Substitutions in a minibinder directed at TsaB

The target is TsaB from a Nitrospirota bacterium, the type 1 dimerization subunit of the tRNA (adenosine(37)-N6)-threonylcarbamoyltransferase complex. The site is a mostly helical surface that combines nonpolar side chains with polar and charged ones.

Target sequence: MYTLGLDTSLAEASAVLMKGRSVLCERRKRRSGSFSQDILGMVNGLFDDVSIDLADVDIFASAVGPGSFTGLRIGLGTAMGLADSFGKPVVGVGTLDAMARVCEDTRAAYLCPTIMAQRGQVYAALYSKMAGEPEKLTDDMEITVDSLAKMIDGDVFFTGDGFAPYASLLRDKIGHRVESAESPERSCAEGVALLACEMADRGELSAAPPAPRYVSRPQAELNLMKLQT

Starting sequence of the 79-residue minibinder: DDDDDEEDEEDEEEDEEIIEQFLELVMSIARRIPKSPDKYIKFIRTMAAPFFEMIFDFENADEVEDAVKEAIEIIRRRM

The two are predicted to dock like this:
């Protein structure tokens, strides 16, 4: 079974082609803060190095957030368009779930993927680090770094681009060991593809098309904030 | 609300960049498909309709169709 996974919600975009649970080809590229040809090149590049083509892909998958609003729309739109073109299923995967799925080995009790959000906030969720797959302990949150630190009552491993800007604060406020990886070994797109493949194996694919999952409702919340100030 | 034209122009320029990236993706993938006018136009339409519906939140079927026709025309001229 061939799966194409995309993530354009993080500062580093990624795309992966998988056979079963094995990576056949991967592209990763740090975005420069504007839309670029990176997405175009990455998808095409996956097929330059392999003997299969887009018609051979069985499942298309993309991250649905949280993360870059414009990036999410481009990545998910690409996956949906490709899937529709070939009459194949498309799967949306939570970005934090994908990051947790491919996190490095650690002895920490908790895993905390984090993504940059606005002004002293991150998108985050907590996972229990157990043998096998991580167990999700919270919903996806848009949360202040200070409040996130207060939720953590054990050794924790952070991943994602939301950690580094707040590393000193988190290490100071969390009374336990704080570990992190500056450069994750596995891409978010790999996590997307693995979770999609696992959902397919369990017969859990939805017939409903995926949509971006916003942790906050930016327009509605912004309108309410304007009214209150 | 002081300068709707500047906000509209900035949004329009970002939208044009997103559309251009999408068109380049479609063209680069289309080169991997056996060229026949029927398959080629069908592929572009199938990719473009969900893109415009989701990325630009078009609810009007005429708006989607107009955008898809323009995308087909652009790609046809470039290929």
């Amino acid at each position: 079974m061939y799966t194409l996974g995309l993530d354009t919600s993080l500062a580093e975009a990624s795309a992966v082609l998988m056979k079963g649970r094995s990576v056949l080809c991967e592209r990763r590229k740090r975005r420069s803060g504007s839309f670029s040809q990176d997405i175009l090149g990455m998808v095409n590049g996956l097929f330059d190095d392999v003997s299969i083509d887009l018609a051979d892909v069985d499942i298309f998958a993309s991250a649905v957030g949280p993360g870059s609003f414009t990036g999410l729309r481009i990545g998910l739109g690409t996956a949906m368009g490709l899937a529709d073109s070939f009459g194949k299923p498309v799967v949306g995967v939570g970005t934090l779930d994908a990051m947790a799925r491919v996190c490095e080995d650690t002895r920490a009790a908790y895993l905390c993927p984090t993504i940059m959000a606005q002004r002293g906030q991150v998108y985050a969720a907590l996972y229990s680090k157990m043998a096998g797959e991580p167990e999700k302990l919270t919903d996806d949150m848009e949360i202040t770094v200070d409040s996130l630190a207060k939720m953590i009552d054990g050794d924790v491993f952070f991943t994602g681009d939301g950690f580094a800007p707040y590393a000193s604060l988190l290490r100071d406020k969390i009374g336990h060991r704080v570990e992190s990886a500056e450069s994750p070994e596995r891409s978010c797109a790999e996590g997307v593809a693995l979770l999609a493949c696992e959902m397919a194996d369990r017969g859990e694919l939805s017939a409903a098309p995926p949509a971006p999952r916003y942790v906050s409702r930016p327009q509605a919340e912004l309108n309410l904030m304007k009214l209150q100030t | 609300d002081d300068d709707d034209d500047e906000e509209d122009e900035e949004d329009e320029e970002e939208d044009e960049e997103i559309i251009e990236q999408f068109l380049e993706l479609v063209m680069s993938i289309a080169r991997r498909i056996p060229k026949s006018p029927d398959k080629y136009i069908k592929f572009i339409r199938t990719m473009a309709a969900p893109f415009f519906e989701m990325i630009f939140d078009f609810e009007n079927a005429d708006e989607v169709e107009d955008a898809v026709k323009e995308a087909i025309e652009i790609i046809r001229r470039r290929m």

All structures and binding effects described here are computed, not measured. In the starting design, helix 1 of the binder runs past target F35, S36, L40 and N44, while helix 2 lies along the target helix that carries R73, M80, G81, D84 and F86. Each step applies a substitution to the working design, meaning the best design so far, and is compared with it.

Step 1. The main point about F56Y is that it leaves the predicted interaction with the target about the same. Binder F56, in helix 2, only grazes target R73, and the tyrosine makes no lasting contact. The binder shifts, bringing its I29 against target L40 and its R32 against target D53 and L54, while its I18 leaves target I74. These changes may offset one another, and F56 is retained.

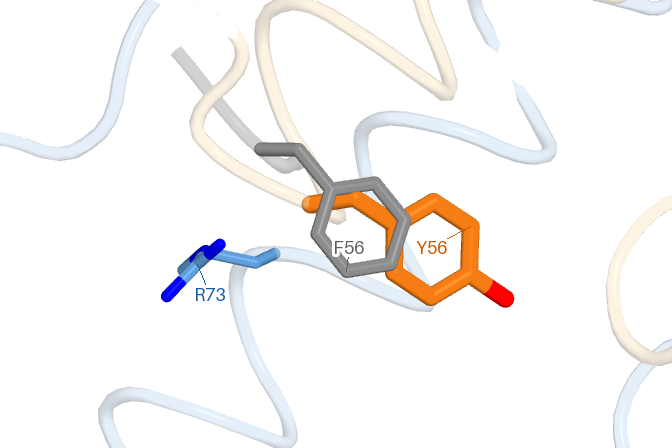
F56Y near target R73, with the old side chain in gray, the new one in orange and the target residue in blue. Each close-up shows one of several predicted models, with close polar atoms joined by dashes; the text follows the consensus of the predictions, so the two can differ.

Step 2. Per the model, binding after L25G moves upward relative to the working design. Binder L25, in helix 1, rests against target L40, V43 and T78, whereas the glycine only brushes target D38 and L40. The binder repositions, so that its I33 meets target F86 and its M47 meets target L40. Removing an interface leucine usually costs hydrophobic contact, but here the loss of bulk may let the helices settle more favorably. L25G is carried forward.

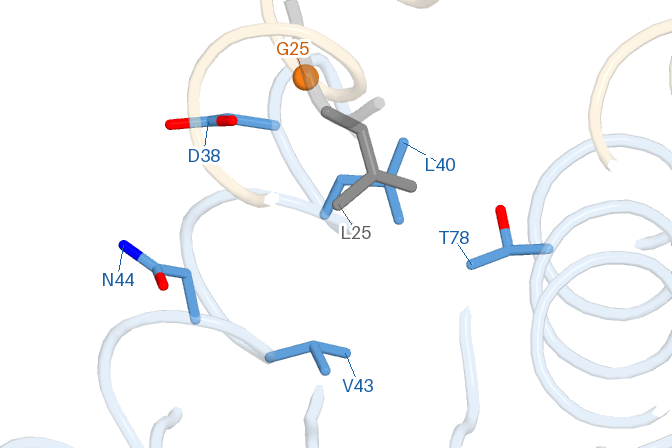
L25G with target D38, L40, V43, N44 and T78.

Step 3. The F51L variant is assessed next, and its computed binding is on par with that of the working design. Both side chains at this helix 2 position lie against target I74. In this design, a smaller nonpolar residue appears to serve about as well as the aromatic ring. The substitution is not adopted.

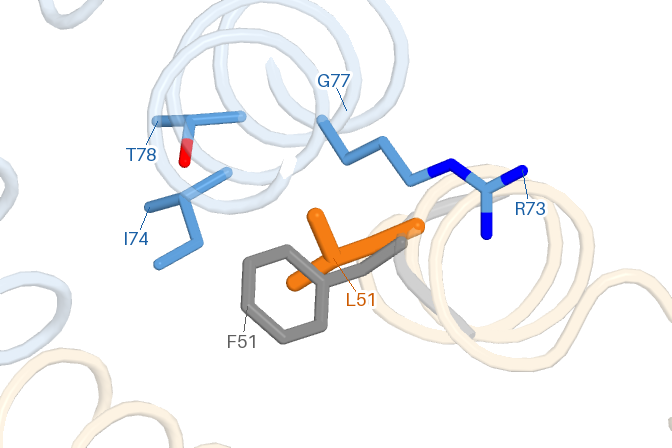
F51L with target R73, I74, G77 and T78.

Step 4. E6G probably makes little difference to predicted binding. The position lies in the binder's acidic N-terminal loop, where neither glutamate nor glycine holds a contact with the target. That would explain why the charge is dispensable, and the working design stays as it is.

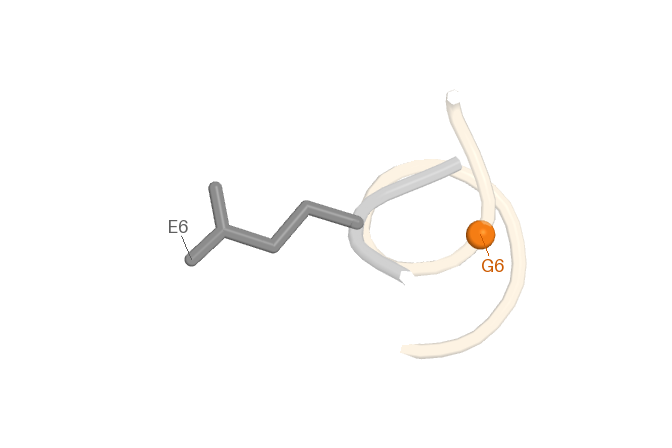
E6G, with the old binder laid onto the new pose and no target residue near enough to draw.

Step 5. Modeling suggests that, upon E7D, the binder retains its affinity for the target. The substitution shortens a side chain in the same loop while preserving its negative charge, and neither form engages the target persistently. The binder keeps E7.

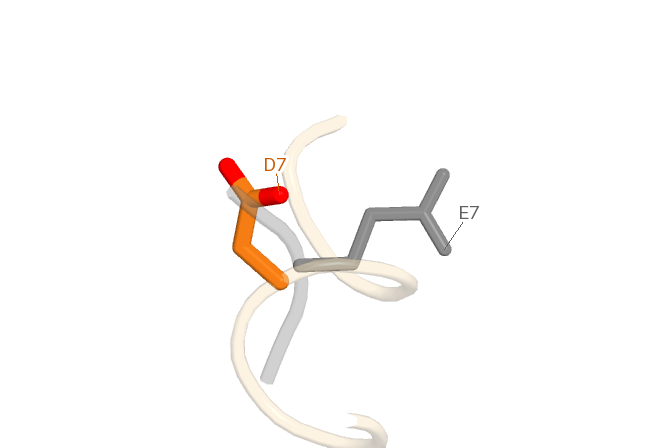
E7D, with no target residue within drawing distance.

Step 6. Set against the working design, M54E is predicted to be roughly equivalent. Binder M54, in helix 2, contacts target R73, L76 and P212, and its backbone hydrogen-bonds to that arginine. With glutamate the binder sits differently: E54 lies against target S34, F35 and T70 and hydrogen-bonds to the backbone of target F35 and S36. Binder F22 and F51 also reach target S36. The carboxylate seems to find polar partners that compensate for the lost methionine contacts, so a similar outcome can conceal a different arrangement. M54 stays in the binder.

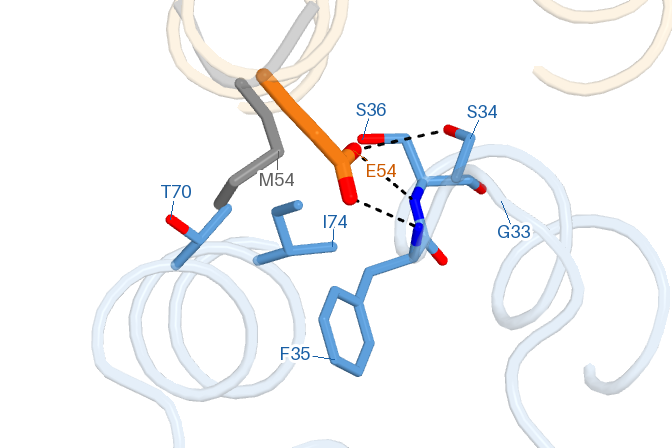
M54E, with the old binder overlaid on the new pose, beside target S34, F35, S36, T70 and I74.

Step 7. The finding for E14Q is that it has little effect on the modelled interaction. Binder E14, in helix 1, makes only marginal contact with target F35 and T70, and the neutral glutamine keeps no stable contact. The charge apparently contributes little at this edge of the interface, and the substitution is set aside.

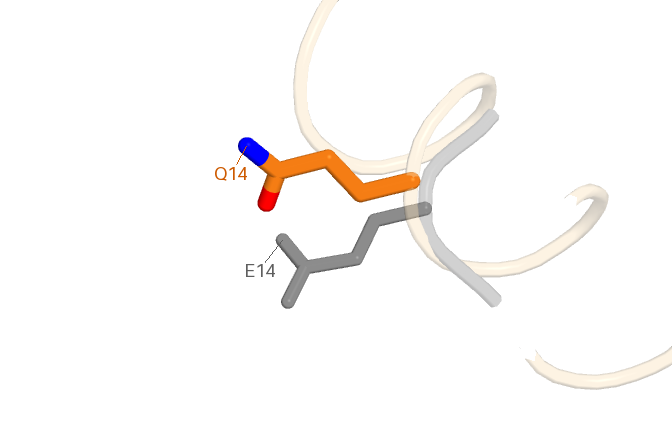
E14Q, with the old binder superposed on the new pose and no target residue close enough to show.

Step 8. According to the model, binding after P50N moves sharply upward. Binder P50, within helix 2, only skims target M80 and G81. The asparagine fits against both and hydrogen-bonds to target D84. Elsewhere, binder M54 gains contact with target G77 and binder D57 forms a salt bridge with target R73, although binder R32 loses its salt bridge to target D53. An amide can donate a hydrogen bond to a carboxylate, which proline cannot, and replacing proline also restores a backbone NH to the helix. Either effect may contribute, and this step does not separate them. P50N joins the working design.

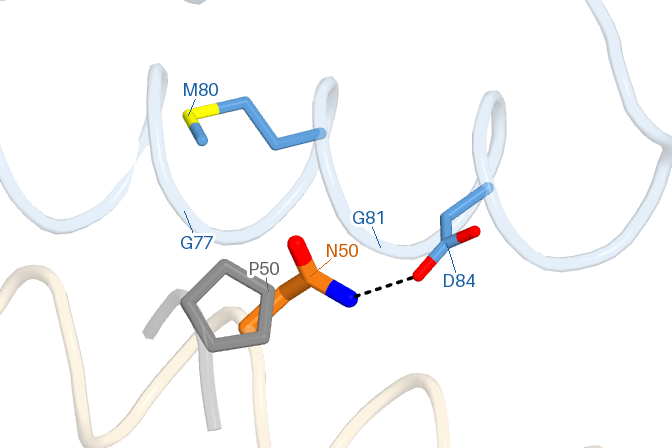
P50N with target G77, M80, G81 and D84.

Step 9. The F51L variant is assessed on this updated design, and its predicted binding is far weaker. Like the phenylalanine, the leucine contacts target I74, and it also reaches target G77. Binder R31 gains a salt bridge with target D48, and binder R32 gains packing and a salt bridge with target D53, while binder I29 loses target L40. These contacts do not account for so large a drop. The working design differs from that of step 3 only by P50N, which suggests that the fit obtained with asparagine depends more on the neighboring ring. The binder keeps F51.

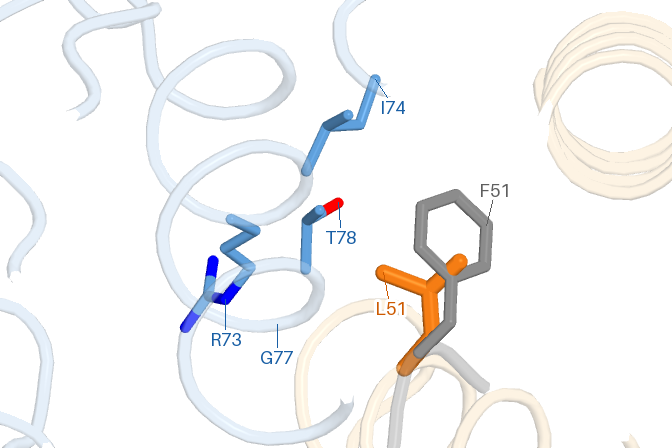
F51L beside target R73, I74, G77 and T78.

Step 10. I33A probably improves binding, as computed. Binder I33, in the loop after helix 1, leans on target F86, which the alanine scarcely reaches. The adjacent binder R32, however, now lies against target D53 and L54 and recovers its salt bridge to that aspartate. A smaller side chain may give the end of the helix room to place the arginine better. I33A is carried forward.

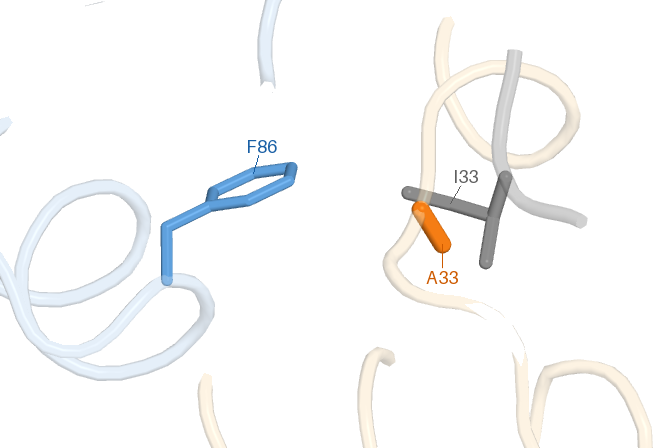
I33A with target F86.

Step 11. Modeling suggests that, upon F51L in the design that now carries A33, the binder loses a great deal of affinity. The leucine again preserves contact with target I74 and adds target G77, with no changes elsewhere, so the contacts offer no clear explanation. The broader ring may fill this space better once binder N50 is present. F51 remains in the working design.

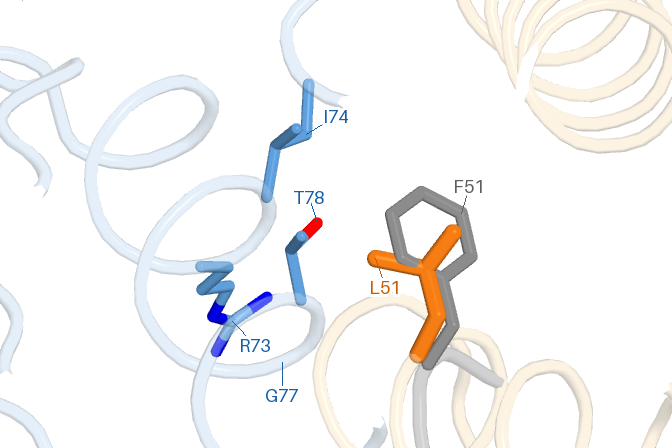
F51L shown among target R73, I74, G77 and T78.

Step 12. Compared with the working design, P34M is predicted to bind worse. Proline and methionine at this binder loop position both contact target F86, but the binder moves. Its I29 loses target V43 and L54, its F43 gains target F86, and its S28 hydrogen-bonds to target N44 through the side chain instead of the backbone. The rigidity of proline plausibly helps hold the end of helix 1 against the target's nonpolar residues. The binder retains P34.

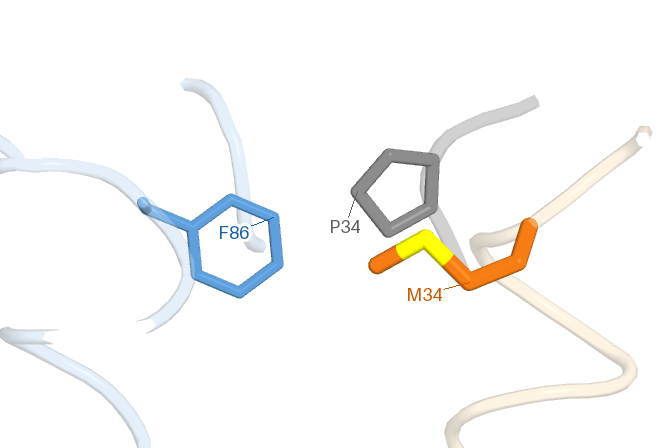
P34M near target F86, with the old binder laid onto the new pose.

Step 13. The point to note about D57P is that it leaves the computed interaction essentially unchanged. Binder D57, in the loop after helix 2, forms a salt bridge with target R73, and the proline rests against that arginine instead. Either the charge pair is worth little or the new packing makes up for it. The substitution is not taken up.

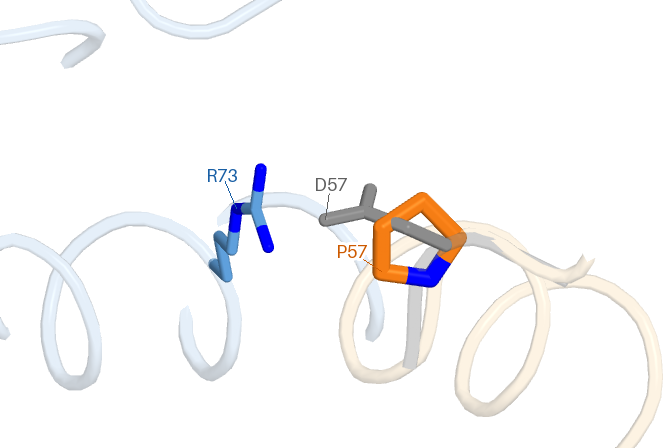
D57P with target R73.

Step 14. Per the model, binding after E7D, now applied to the current working design, moves neither up nor down appreciably. As in step 5, neither acidic residue has a settled contact with the target. Binder Q21 gains a hydrogen bond to the backbone of target Q37, without evident benefit, and the working design is unchanged.

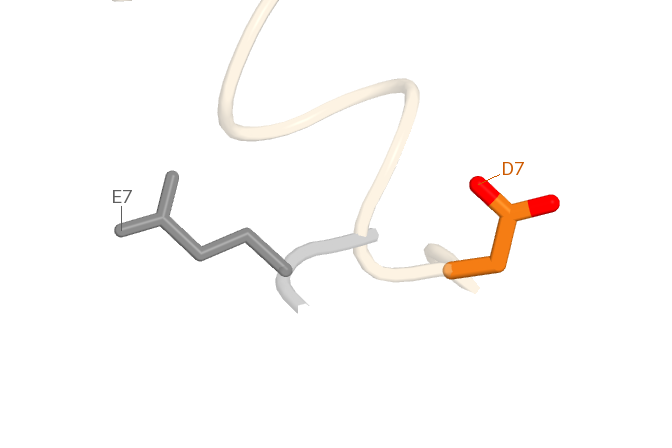
E7D, with the old binder overlaid on the new pose and no target residue near enough to appear.

Step 15. The variant assessed here is E17W, and its modelled binding is weaker than that of the working design. Binder E17, in helix 1, hydrogen-bonds to target S34 and S36, whereas the tryptophan makes only glancing contact with target F35. The salt bridge between binder D57 and target R73 also disappears. A carboxylate is well suited to accepting hydrogen bonds from a serine-bearing loop, and the bulky indole apparently supplies too little packing to replace them. The binder keeps E17.

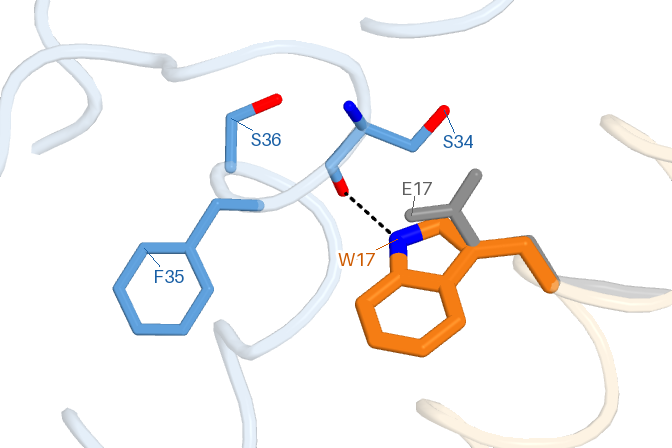
E17W with target S34, F35 and S36.

Step 16. E14D is expected to make no real difference to binding. Binder E14 now lies against target F35, and the shorter aspartate does not maintain that contact. Together with step 7, this suggests that the position adds little to the interface. The substitution is not adopted.

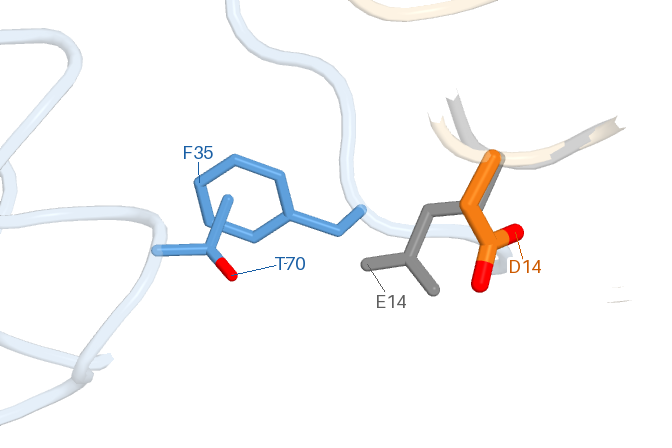
E14D with target F35 and T70.

Step 17. Modeling indicates that, upon M54S, the binder suffers a large loss of affinity. Binder M54 spans target R73, L76, G77, M80 and P212, while the serine only grazes target R73 and G77. Binder F51 also loses its contact with target I74. A long, flexible, nonpolar side chain appears to suit this patch, which a short polar one leaves largely uncovered. Glutamate is tolerated in step 6, but in an earlier design and with a shifted pose that supplies other contacts. Serine gains no such replacements, and the binder retains M54.

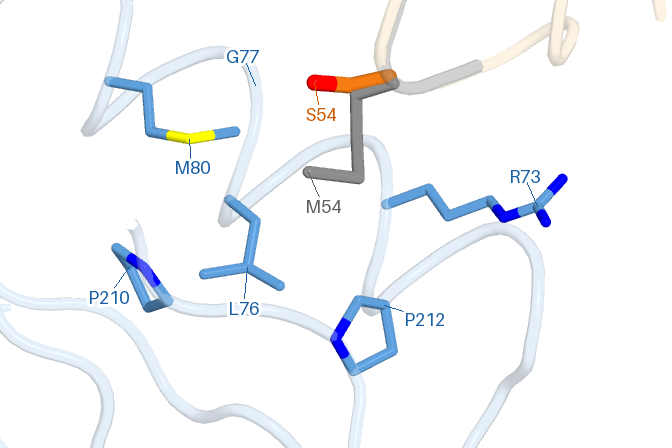
M54S with target R73, L76, G77, M80, P210 and P212.

The best design overall carries L25G, I33A and P50N. It is predicted to bind far better than the starting design, and its interface is modelled with confidence.

Final sequence: DDDDDEEDEEDEEEDEEIIEQFLEGVMSIARRAPKSPDKYIKFIRTMAANFFEMIFDFENADEVEDAVKEAIEIIRRRM

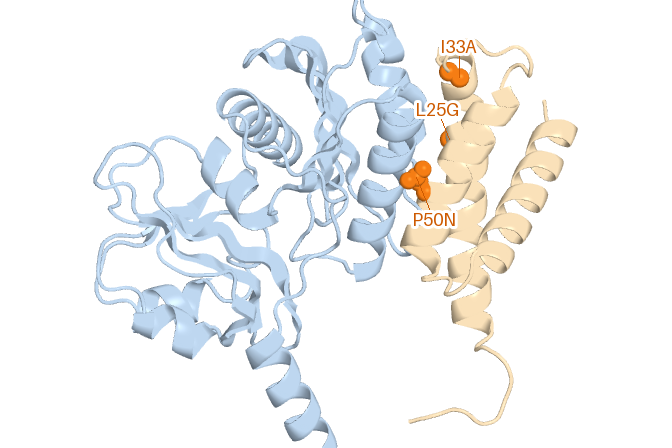
The whole final complex, with the target in pale blue, the binder in pale orange and the L25G, I33A and P50N substitutions as orange spheres.

The predictions favor a binder whose helix 2 covers the target surface from R73 to S85 with mostly nonpolar side chains and a well-placed polar one. Binder position 50 does much better with asparagine, which hydrogen-bonds to target D84, than with proline. With that asparagine present, binder position 51 favors phenylalanine against target I74, and position 54 favors methionine across target L76, G77, M80 and P212. Binder F43, T46, M47 and I55 complete this face, although no step varies them.

Along helix 1, the predictions favor glutamate at binder position 17, facing target S34 and S36, and glycine over leucine at position 25. In the following loop they favor alanine over isoleucine at 33 and proline over methionine at 34. Binder I29, against target L40, V43 and L54, and binder R32, paired with target D48 and D53, also figure in the modelled interface but are not tested directly. The substitutions tried at binder positions 6, 7, 14, 56 and 57 have little predicted effect. In a binder of this form, the predictions advise against tryptophan at 17, methionine at 34 and, above all, proline at 50, leucine at 51 alongside N50, and serine at 54.